Researcher: The target is LYR motif-containing protein 2, from flowering plants. The site is mostly helical and takes in the C-terminal tail, and the binder is an antibody Fv.

Target sequence: MVNALDLQSFILRARVLKLYRQALKIAHRAPPQARGELKQSIRQEMEKNSECKDKQKIRYLISEGLERIKQLDEMLDMQGH

Starting binder: VH: DVQLQESGPSLVKPSQTLSLTCSVTGDSVSRNSWSWIRKFPGNRLEYMGYVAVFNFKYYNPSLKSRISITRDTSKNQYYLDLNSVTTEDTATYYCANFSLEYWGQGTLVTVSA VL: DIVLTQSPATLSVTPGNSVSLSCRASQSVGGYLHWYQQKSHESPRLLIKAASTLLSGIPSRFSGSGSGTDFTLSINSVETEDFGMYFCQQTYNFNQTFGGGTKLEIK

Computed backbone of the complex, before any changes:
């Protein structure tokens, strides 16, 4: 039986996975020789966290993920990508 | 505002590892990308590398076998480790953010016997 | 590696006169070229990013121009606080490099 806390955790985890996919799309802008390593770094971190059920940690990951995505975008912009 | 400060030994013997700490205030080490740069005697600057978000790292190829840049989010610090130093590694070492807008004050490290 | 060649190595100028500093890249860096000032006993200070964008707090007498391989830092009416080293830097590829510097000194 799914209760309100279980549904909320599922929705929060889905948001984390959406951030992961967004980060990978941005990482595709990297030059070919670095693109694979950058994507692998993103995949490794997101895989560690994608099955987390702790709501407090999930909210932290969402907040950190948004800031990290912004920084990744700015980093690639500054390097012509 | 963001402030960076280098710390570590000023004298290192050849073949040892040079280890430096950059302490960051006014920004989170985990939310940004952070650089190390050095200036040799004679005013030549060298970009050494960075640690970025999602733990992505880039190292100058001239240093790739000897350099490691890591961070500790609990202390809000990031680190430079340079292995197997020689006298040619004598330089002033700077930490800085990725865009190089904010720099530490620099720390002179001398490599000598 | 992209080599950045700065010229002249030393530039002597009387305050009030204007100067131009050159940075030439061994291959195109597009607009991803930045200028730094470093005075004695200080850390480098970013002046201009992306060839021509002046950073907040930098006097308007500084300006940058160029793209591709040829870049210029101009200082209108040099003031005494402007003396020191000037470096260019490219960020076009991940192996970022600096030029050898131009020393701006009083004549």
């Amino acid at each position: 039986m799914v209760n309100a806390l279980d549904l909320q955790s599922f929705i929060l985890r889905a948001r984390v996975l959406k951030l992961y996919r967004q980060a990978l799309k941005i990482a595709h802008r990297a030059p070919p020789q670095a693109r694979g390593e950058l994507k692998q770094s993103i995949r490794q971190e997101m895989e560690k966290n994608s099955e987390c059920k702790d709501k407090q940690k999930i909210r932290y990951l969402i907040s950190e993920g948004l800031e990290r995505i912004k920084q990744l975008d700015e980093m690639l912009d500054m390097q012509g990508h | 505002d963001v402030q960076l400060q280098e710390s570590g030994p000023s004298l290192v013997k050849p073949s040892q590892t040079l280890s430096l700490t950059c302490s960051v205030t006014g920004d989170s080490v985990s939310r940004n990308s952070w650089s190390w740069i050095r200036k040799f005697p004679g005013n030549r600057l060298e970009y050494m590398g960075y640690v970025a978000v999602f733990n992505f790292k880039y190292y100058n190829p001239s240093l790739k076998s000897r350099i490691s840049i890591t961070r500790d989010t609990s202390k809000n610090q990031y680190y430079l480790d340079l292995n197997s130093v020689t006298t040619e590694d004598t330089a002033t070492y700077y930490c800085a953010n990725f865009s190089l807008e904010y720099w530490g004050q620099g720390t002179l490290v001398t490599v000598s016997a | 590696d992209i080599v950045l060649t700065q010229s002249p190595a030393t530039l002597s100028v009387t305050p009030g006169n204007s100067v131009s500093l050159s940075c030439r890249a061994s291959q195109s860096v597009g607009g991803y070229l930045h200028w730094y000032q470093q005075k004695s006993h200080e850390s480098p200070r970013l002046l201009i990013k992306a060839a021509s964008t002046l950073l907040s707090g930098i006097p308007s007498r500084f300006s940058g121009s160029g793209s591709g391989t040829d870049f210029t830092l101009s200082i209108n009416s040099v003031e005494t606080e402007d003396f020191g080293m000037y470096f260019c830097q490219q960020t076009y590829n991940f192996n970022q490099t600096f030029g050898g510097g131009t020393k701006l000194e009083i004549k």

Modeller: All structures and outcomes here are computed, with no measured affinities behind them. Numbering is sequential along each chain. H: and L: mark the binder's heavy and light chains, and unprefixed residues are the target's. Each design is built on and compared with the current lead, initially the starting binder.

Researcher: How does H:Phe54Met alter recognition of the target?

Modeller: Predicted recognition worsens sharply. In CDR-H2, the phenylalanine nestles among Ala23, Ile42, Arg68 and Leu72. With methionine, the binder cannot be placed reliably, so its contacts are unknown. This largely nonpolar pocket may need a broad, rigid ring.

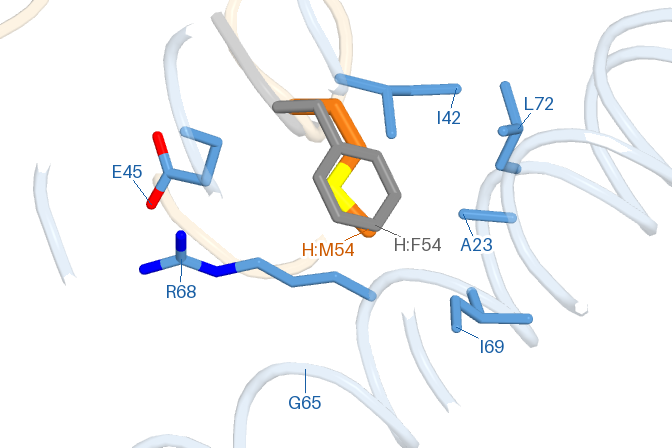
H:Phe54Met, with the old side chain gray, the new one orange, and target residues including Ala23, Ile42, Arg68 and Leu72 blue. These views use one predicted model apiece and draw its polar contacts as dashes; the description keeps to bonds found in a majority of the models.

Researcher: How do you rate H:Asn55Lys?

Modeller: Harmful, the prediction says. The asparagine only grazes Ser41 and Glu45, whereas lysine brings a positive charge near the target's Lys48. Repulsion is the likely cost.

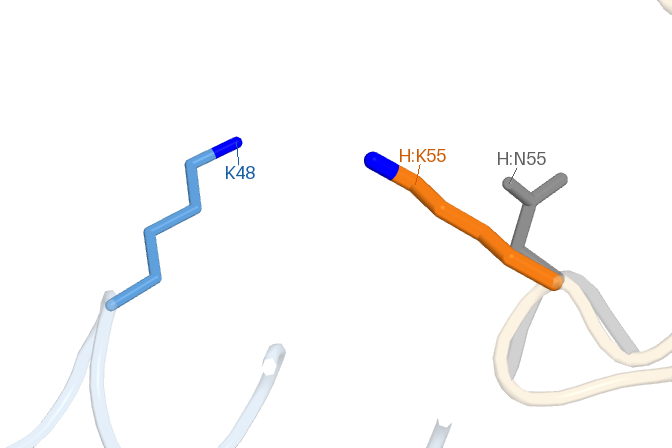
H:Asn55Lys beside target Lys48.

Researcher: What is the expected effect of H:Phe98Met with L:Tyr92Phe?

Modeller: They are expected to diminish binding. H:Phe98, in CDR-H3, rests against Met75, Met78 and Gln79, and methionine keeps only the first two. In CDR-L3, L:Phe92 lacks the backbone hydrogen bond that the tyrosine makes to His81. Either loss could matter.

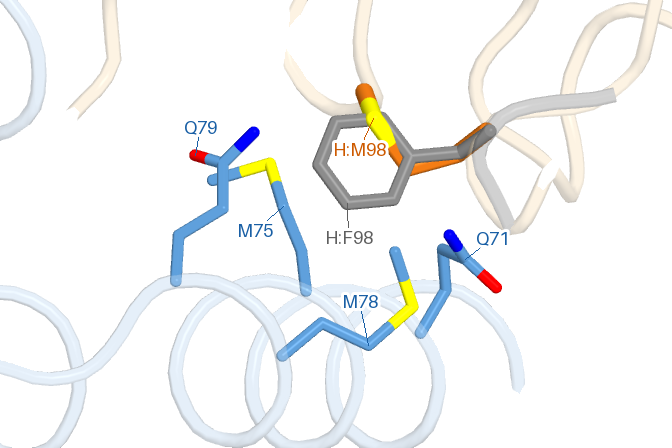
H:Phe98Met with target Gln71, Met75, Met78 and Gln79.

Researcher: Is H:Val53Ile with H:Phe98Val favourable or unfavourable?

Modeller: Strongly unfavourable, as modelled. In the current lead, H:Val53 lies against Arg68, Gln71 and Leu72, while H:Phe98 covers Met75, Met78 and Gln79. The variant has no trustworthy pose. Crowding by isoleucine and a gap left by the ring are both plausible, but cannot be separated.

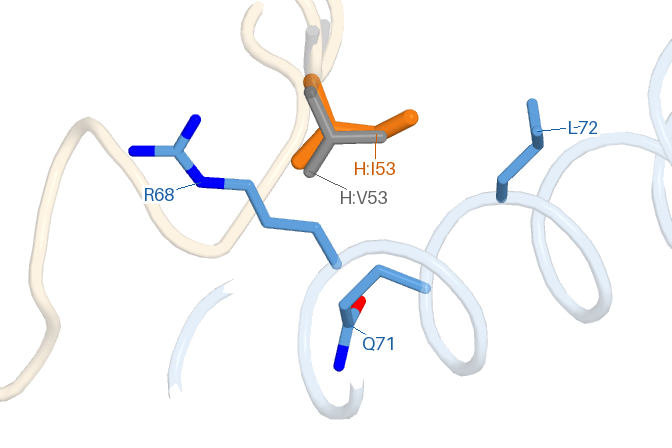
H:Val53Ile with target Arg68, Gln71 and Leu72.

Researcher: Does H:Ser33Asn with L:Gly31Ser bind more weakly or more strongly than the current lead?

Modeller: More strongly, by prediction, so this design becomes the current lead. H:Ser33, in CDR-H1, hardly reaches Gln71 and Met75, while the longer asparagine hydrogen-bonds to the backbone of Gln71. Neither residue at L:31 makes lasting target contact. The new bond is a reasonable explanation, though neither mutation is tested alone.

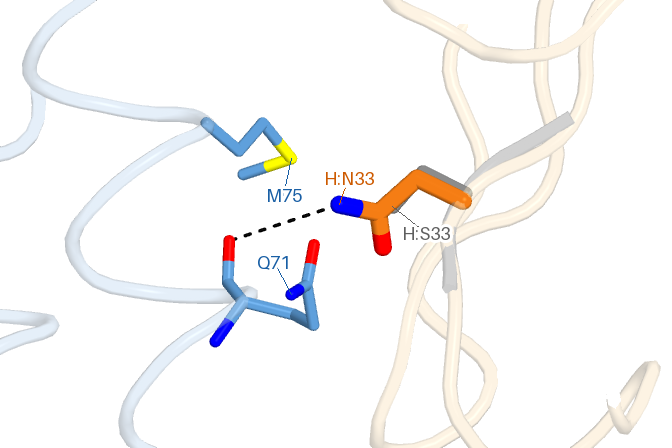
H:Ser33Asn with target Gln71 and Met75.

Researcher: How do H:Val53Asp and L:Tyr32Trp alter recognition?

Modeller: Predicted recognition worsens. Aspartate forms a salt bridge with Arg68 but gives up valine's packing against Gln71 and Leu72. In CDR-L1, tryptophan keeps Gly80 and trades Met78 for Asp77. Despite some gains nearby, H:Ser30 loses its backbone bond to Arg68, and H:Arg31 and H:Asn32 lose packing. The salt bridge may not repay these disturbances, and either mutation could be responsible.

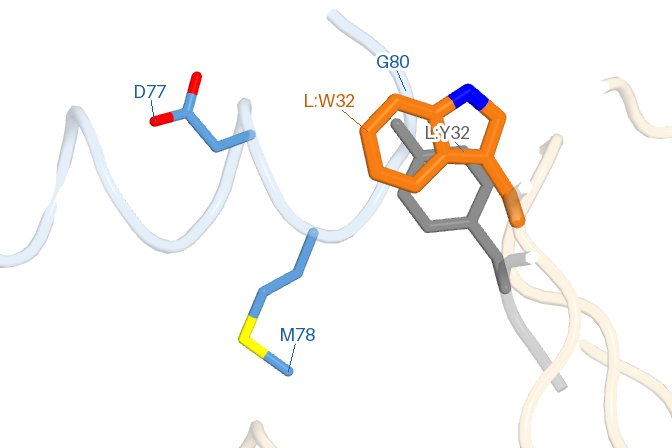
L:Tyr32Trp with target Asp77, Met78 and Gly80.

Researcher: How do you rate H:Arg31Lys with H:Tyr58Val?

Modeller: Most likely neutral, on the prediction, so neither is kept. Lysine still lies along Glu64 and Glu67, though without arginine's salt bridge to Glu64. H:58 has no persistent target contact either way. A backbone hydrogen bond appears from L:Asn93 to Gln79 and might offset the loss.

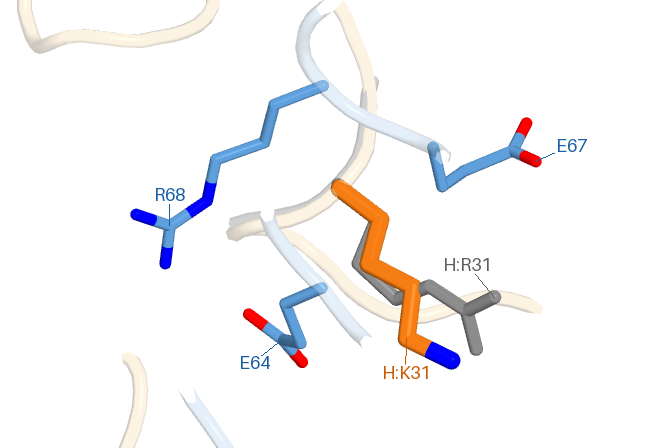
H:Arg31Lys with target Glu64, Glu67 and Arg68.

Researcher: What should I expect from H:Phe54Tyr with H:Tyr58Phe?

Modeller: They are expected to enhance binding, and both join the current lead. H:Tyr54 sits among Tyr20, Ala23, Ile42, Arg68 and Leu72, just as phenylalanine does. H:Phe58 does not engage the target, and H:Val53 loses its contact with Gln71. The pocket appears to accept the hydroxyl, but the contacts do not explain the gain.

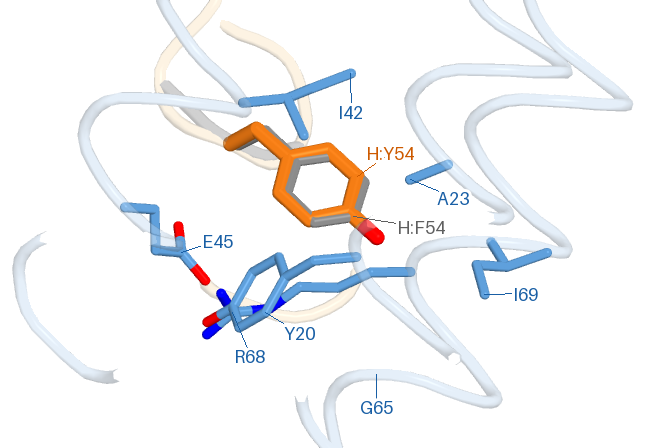
H:Phe54Tyr with target residues including Tyr20, Ala23, Ile42 and Arg68.

Researcher: Is H:Phe56Val with L:Tyr92Ser favourable or unfavourable?

Modeller: Unfavourable, as computed. H:Phe56 spans Glu37 and Leu38, and the smaller valine reaches only Leu38. L:92 merely brushes Gln79 and His81 before and after. The shortened reach at H:56 is the visible change, although the serine may contribute.

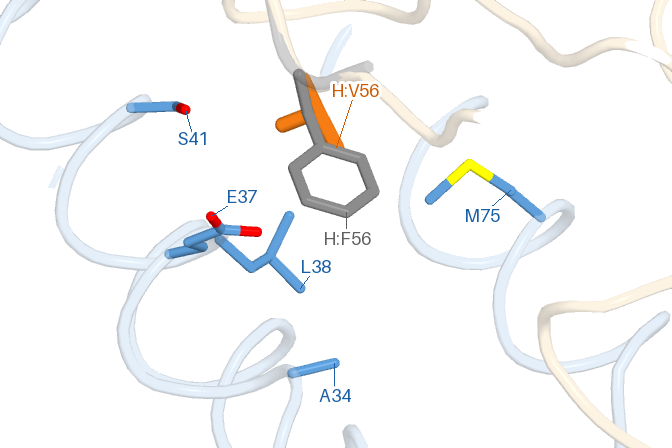
H:Phe56Val with target residues including Glu37 and Leu38.

Researcher: Does H:Tyr50Arg bind more weakly or more strongly than the current lead?

Modeller: More weakly, by prediction. This CDR-H2 tyrosine leans on Met75. Arginine instead hydrogen-bonds to Gln79, and CDR-L3 gains backbone bonds to Gln79 and His81, but H:Ser30 loses its bonds to Glu64 and Arg68. That loss, or a charge beside the nonpolar methionine, may outweigh the gains.

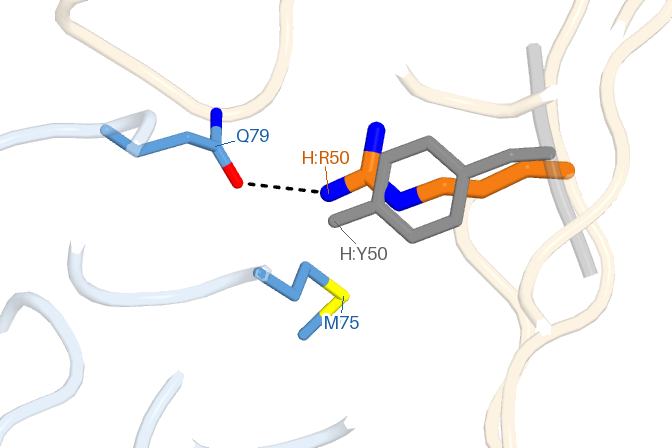
H:Tyr50Arg with target Met75 and Gln79.

Researcher: How does H:Arg31Tyr alter recognition?

Modeller: Modelled recognition worsens. Tyrosine preserves the packing against Glu64 and Glu67, but the salt bridge to Glu64 and the hydrogen bond to Ser63 disappear, as does the bond from H:Ser30 to Glu64. Since the lysine design holds level, this acidic patch seems to prefer a positive partner.

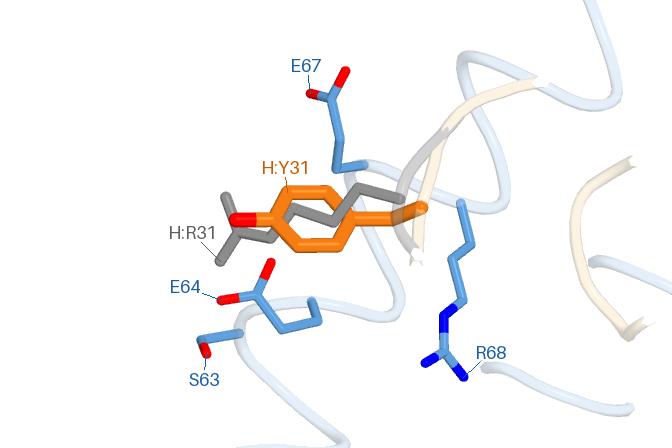
H:Arg31Tyr with target Ser63, Glu64, Glu67 and Arg68.

Researcher: How do you rate H:Val53Glu with L:Gln96Leu?

Modeller: Very harmful, the prediction says. Glutamate makes a salt bridge with Arg68 and touches Gln71, but leaves Leu72. H:Ser30 loses its bonds to Glu64 and Arg68, and H:Arg31 comes away from Glu67. L:96 only skims Gln79 with either side chain, though an indirect effect there remains possible.

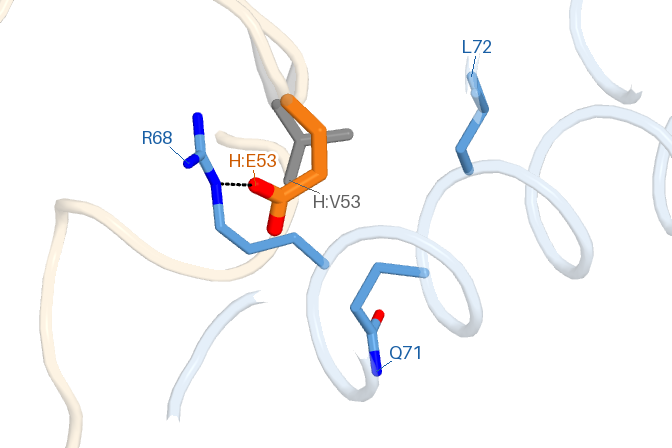
H:Val53Glu with target Arg68, Gln71 and Leu72.

Researcher: What is the expected effect of H:Ser30Thr with H:Tyr54Phe?

Modeller: They are expected to diminish binding. Serine hydrogen-bonds to Glu64 and, through its backbone, to Arg68, while threonine scarcely meets either. H:Phe54 keeps the tyrosine's pocket contacts, and H:Val53 regains Gln71. Threonine's extra methyl may upset the bonding geometry, but removing the hydroxyl at H:54 could also count.

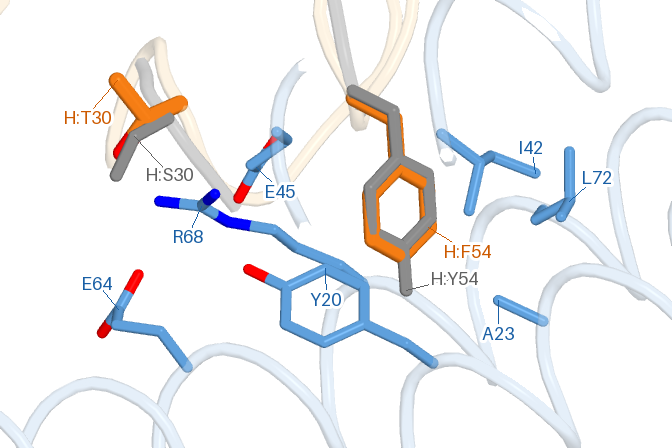
H:Tyr54Phe and H:Ser30Thr with target residues including Tyr20, Ile42, Glu64 and Arg68.

Researcher: Is H:Tyr50Leu favourable or unfavourable?

Modeller: Favourable, as modelled, and it enters the current lead. Leucine has only glancing contact with Met75, less than tyrosine, but H:Ala52 now settles against that methionine. L:Tyr32 gains a hydrogen bond to the backbone of Gln79, and L:Tyr92 bonds backbone to backbone with Gly80, while H:Phe98 loses Gln79. A smaller, uncharged side chain may let its neighbours seat better.

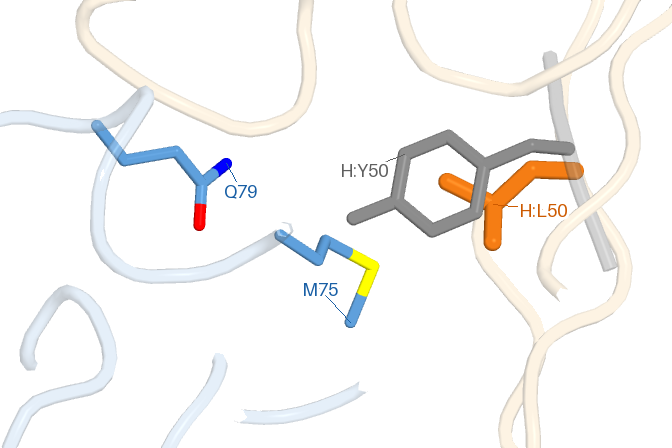
H:Tyr50Leu with target Met75 and Gln79.

Researcher: Does H:Val53Glu alone bind more weakly or more strongly than the current lead?

Modeller: More weakly, by prediction. Glutamate again exchanges Leu72 for Gln71 and a salt bridge with Arg68. H:Ser30 loses its bonds to Glu64 and Arg68, and H:Arg31 its bond to Ser63. An acid here seems to cost more in nonpolar packing and neighbouring bonds than it earns. The earlier, steeper drop suggests that L:Gln96Leu adds harm, though the two backgrounds differ at H:50.

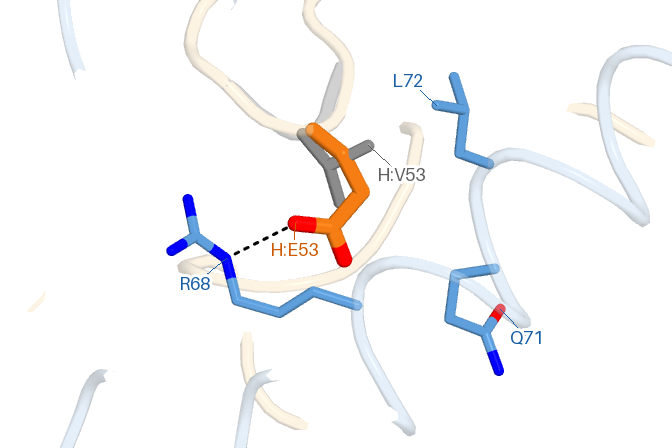
H:Val53Glu beside target Arg68, Gln71 and Leu72.

Researcher: Which design is best overall?

Modeller: The one carrying H:Ser33Asn, H:Tyr50Leu, H:Phe54Tyr, H:Tyr58Phe and L:Gly31Ser. It is predicted to be far better than the start, and its interface is modelled with confidence.

Final binder: VH: DVQLQESGPSLVKPSQTLSLTCSVTGDSVSRNNWSWIRKFPGNRLEYMGLVAVYNFKFYNPSLKSRISITRDTSKNQYYLDLNSVTTEDTATYYCANFSLEYWGQGTLVTVSA VL: DIVLTQSPATLSVTPGNSVSLSCRASQSVGSYLHWYQQKSHESPRLLIKAASTLLSGIPSRFSGSGSGTDFTLSINSVETEDFGMYFCQQTYNFNQTFGGGTKLEIK

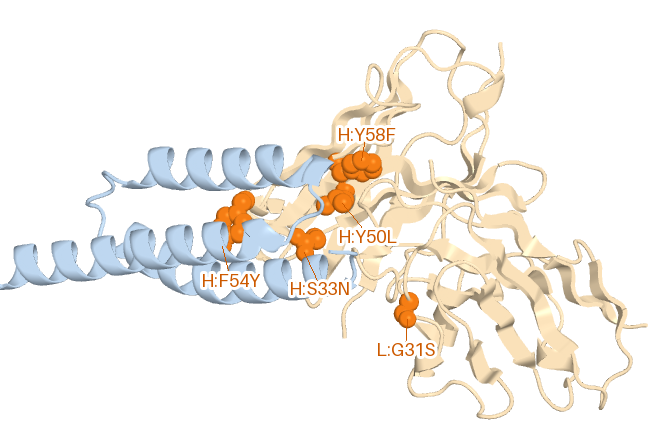
The whole final complex, with the target pale blue, the binder pale orange and side chains that differ from the start as orange spheres.

Researcher: What does this target want from a binder?

Modeller: The predictions favour a nonpolar core. That means an aromatic ring at H:54, tyrosine in the best design, for the pocket around Tyr20, Ala23 and Ile42, and valine at H:53 against Arg68 and Leu72. They also favour keeping H:Phe56 over Glu37 and Leu38, and H:Phe98 over Met75 and Met78, although that evidence comes from paired mutations.

Around this core they favour well-placed polar groups: serine at H:30, a positive side chain at H:31 facing Glu64 and Glu67, and probably asparagine at H:33 for the backbone of Gln71. Leucine is preferred at H:50, with the light chain hydrogen-bonding to the target's backbone from Met78 to Gly80.

They argue against methionine at H:54, acids at H:53, lysine at H:55 near Lys48, and arginine at H:50. Here, a new salt bridge or hydrogen bond tends not to improve predicted binding when existing packing and the bonds of H:Ser30 are lost along the way.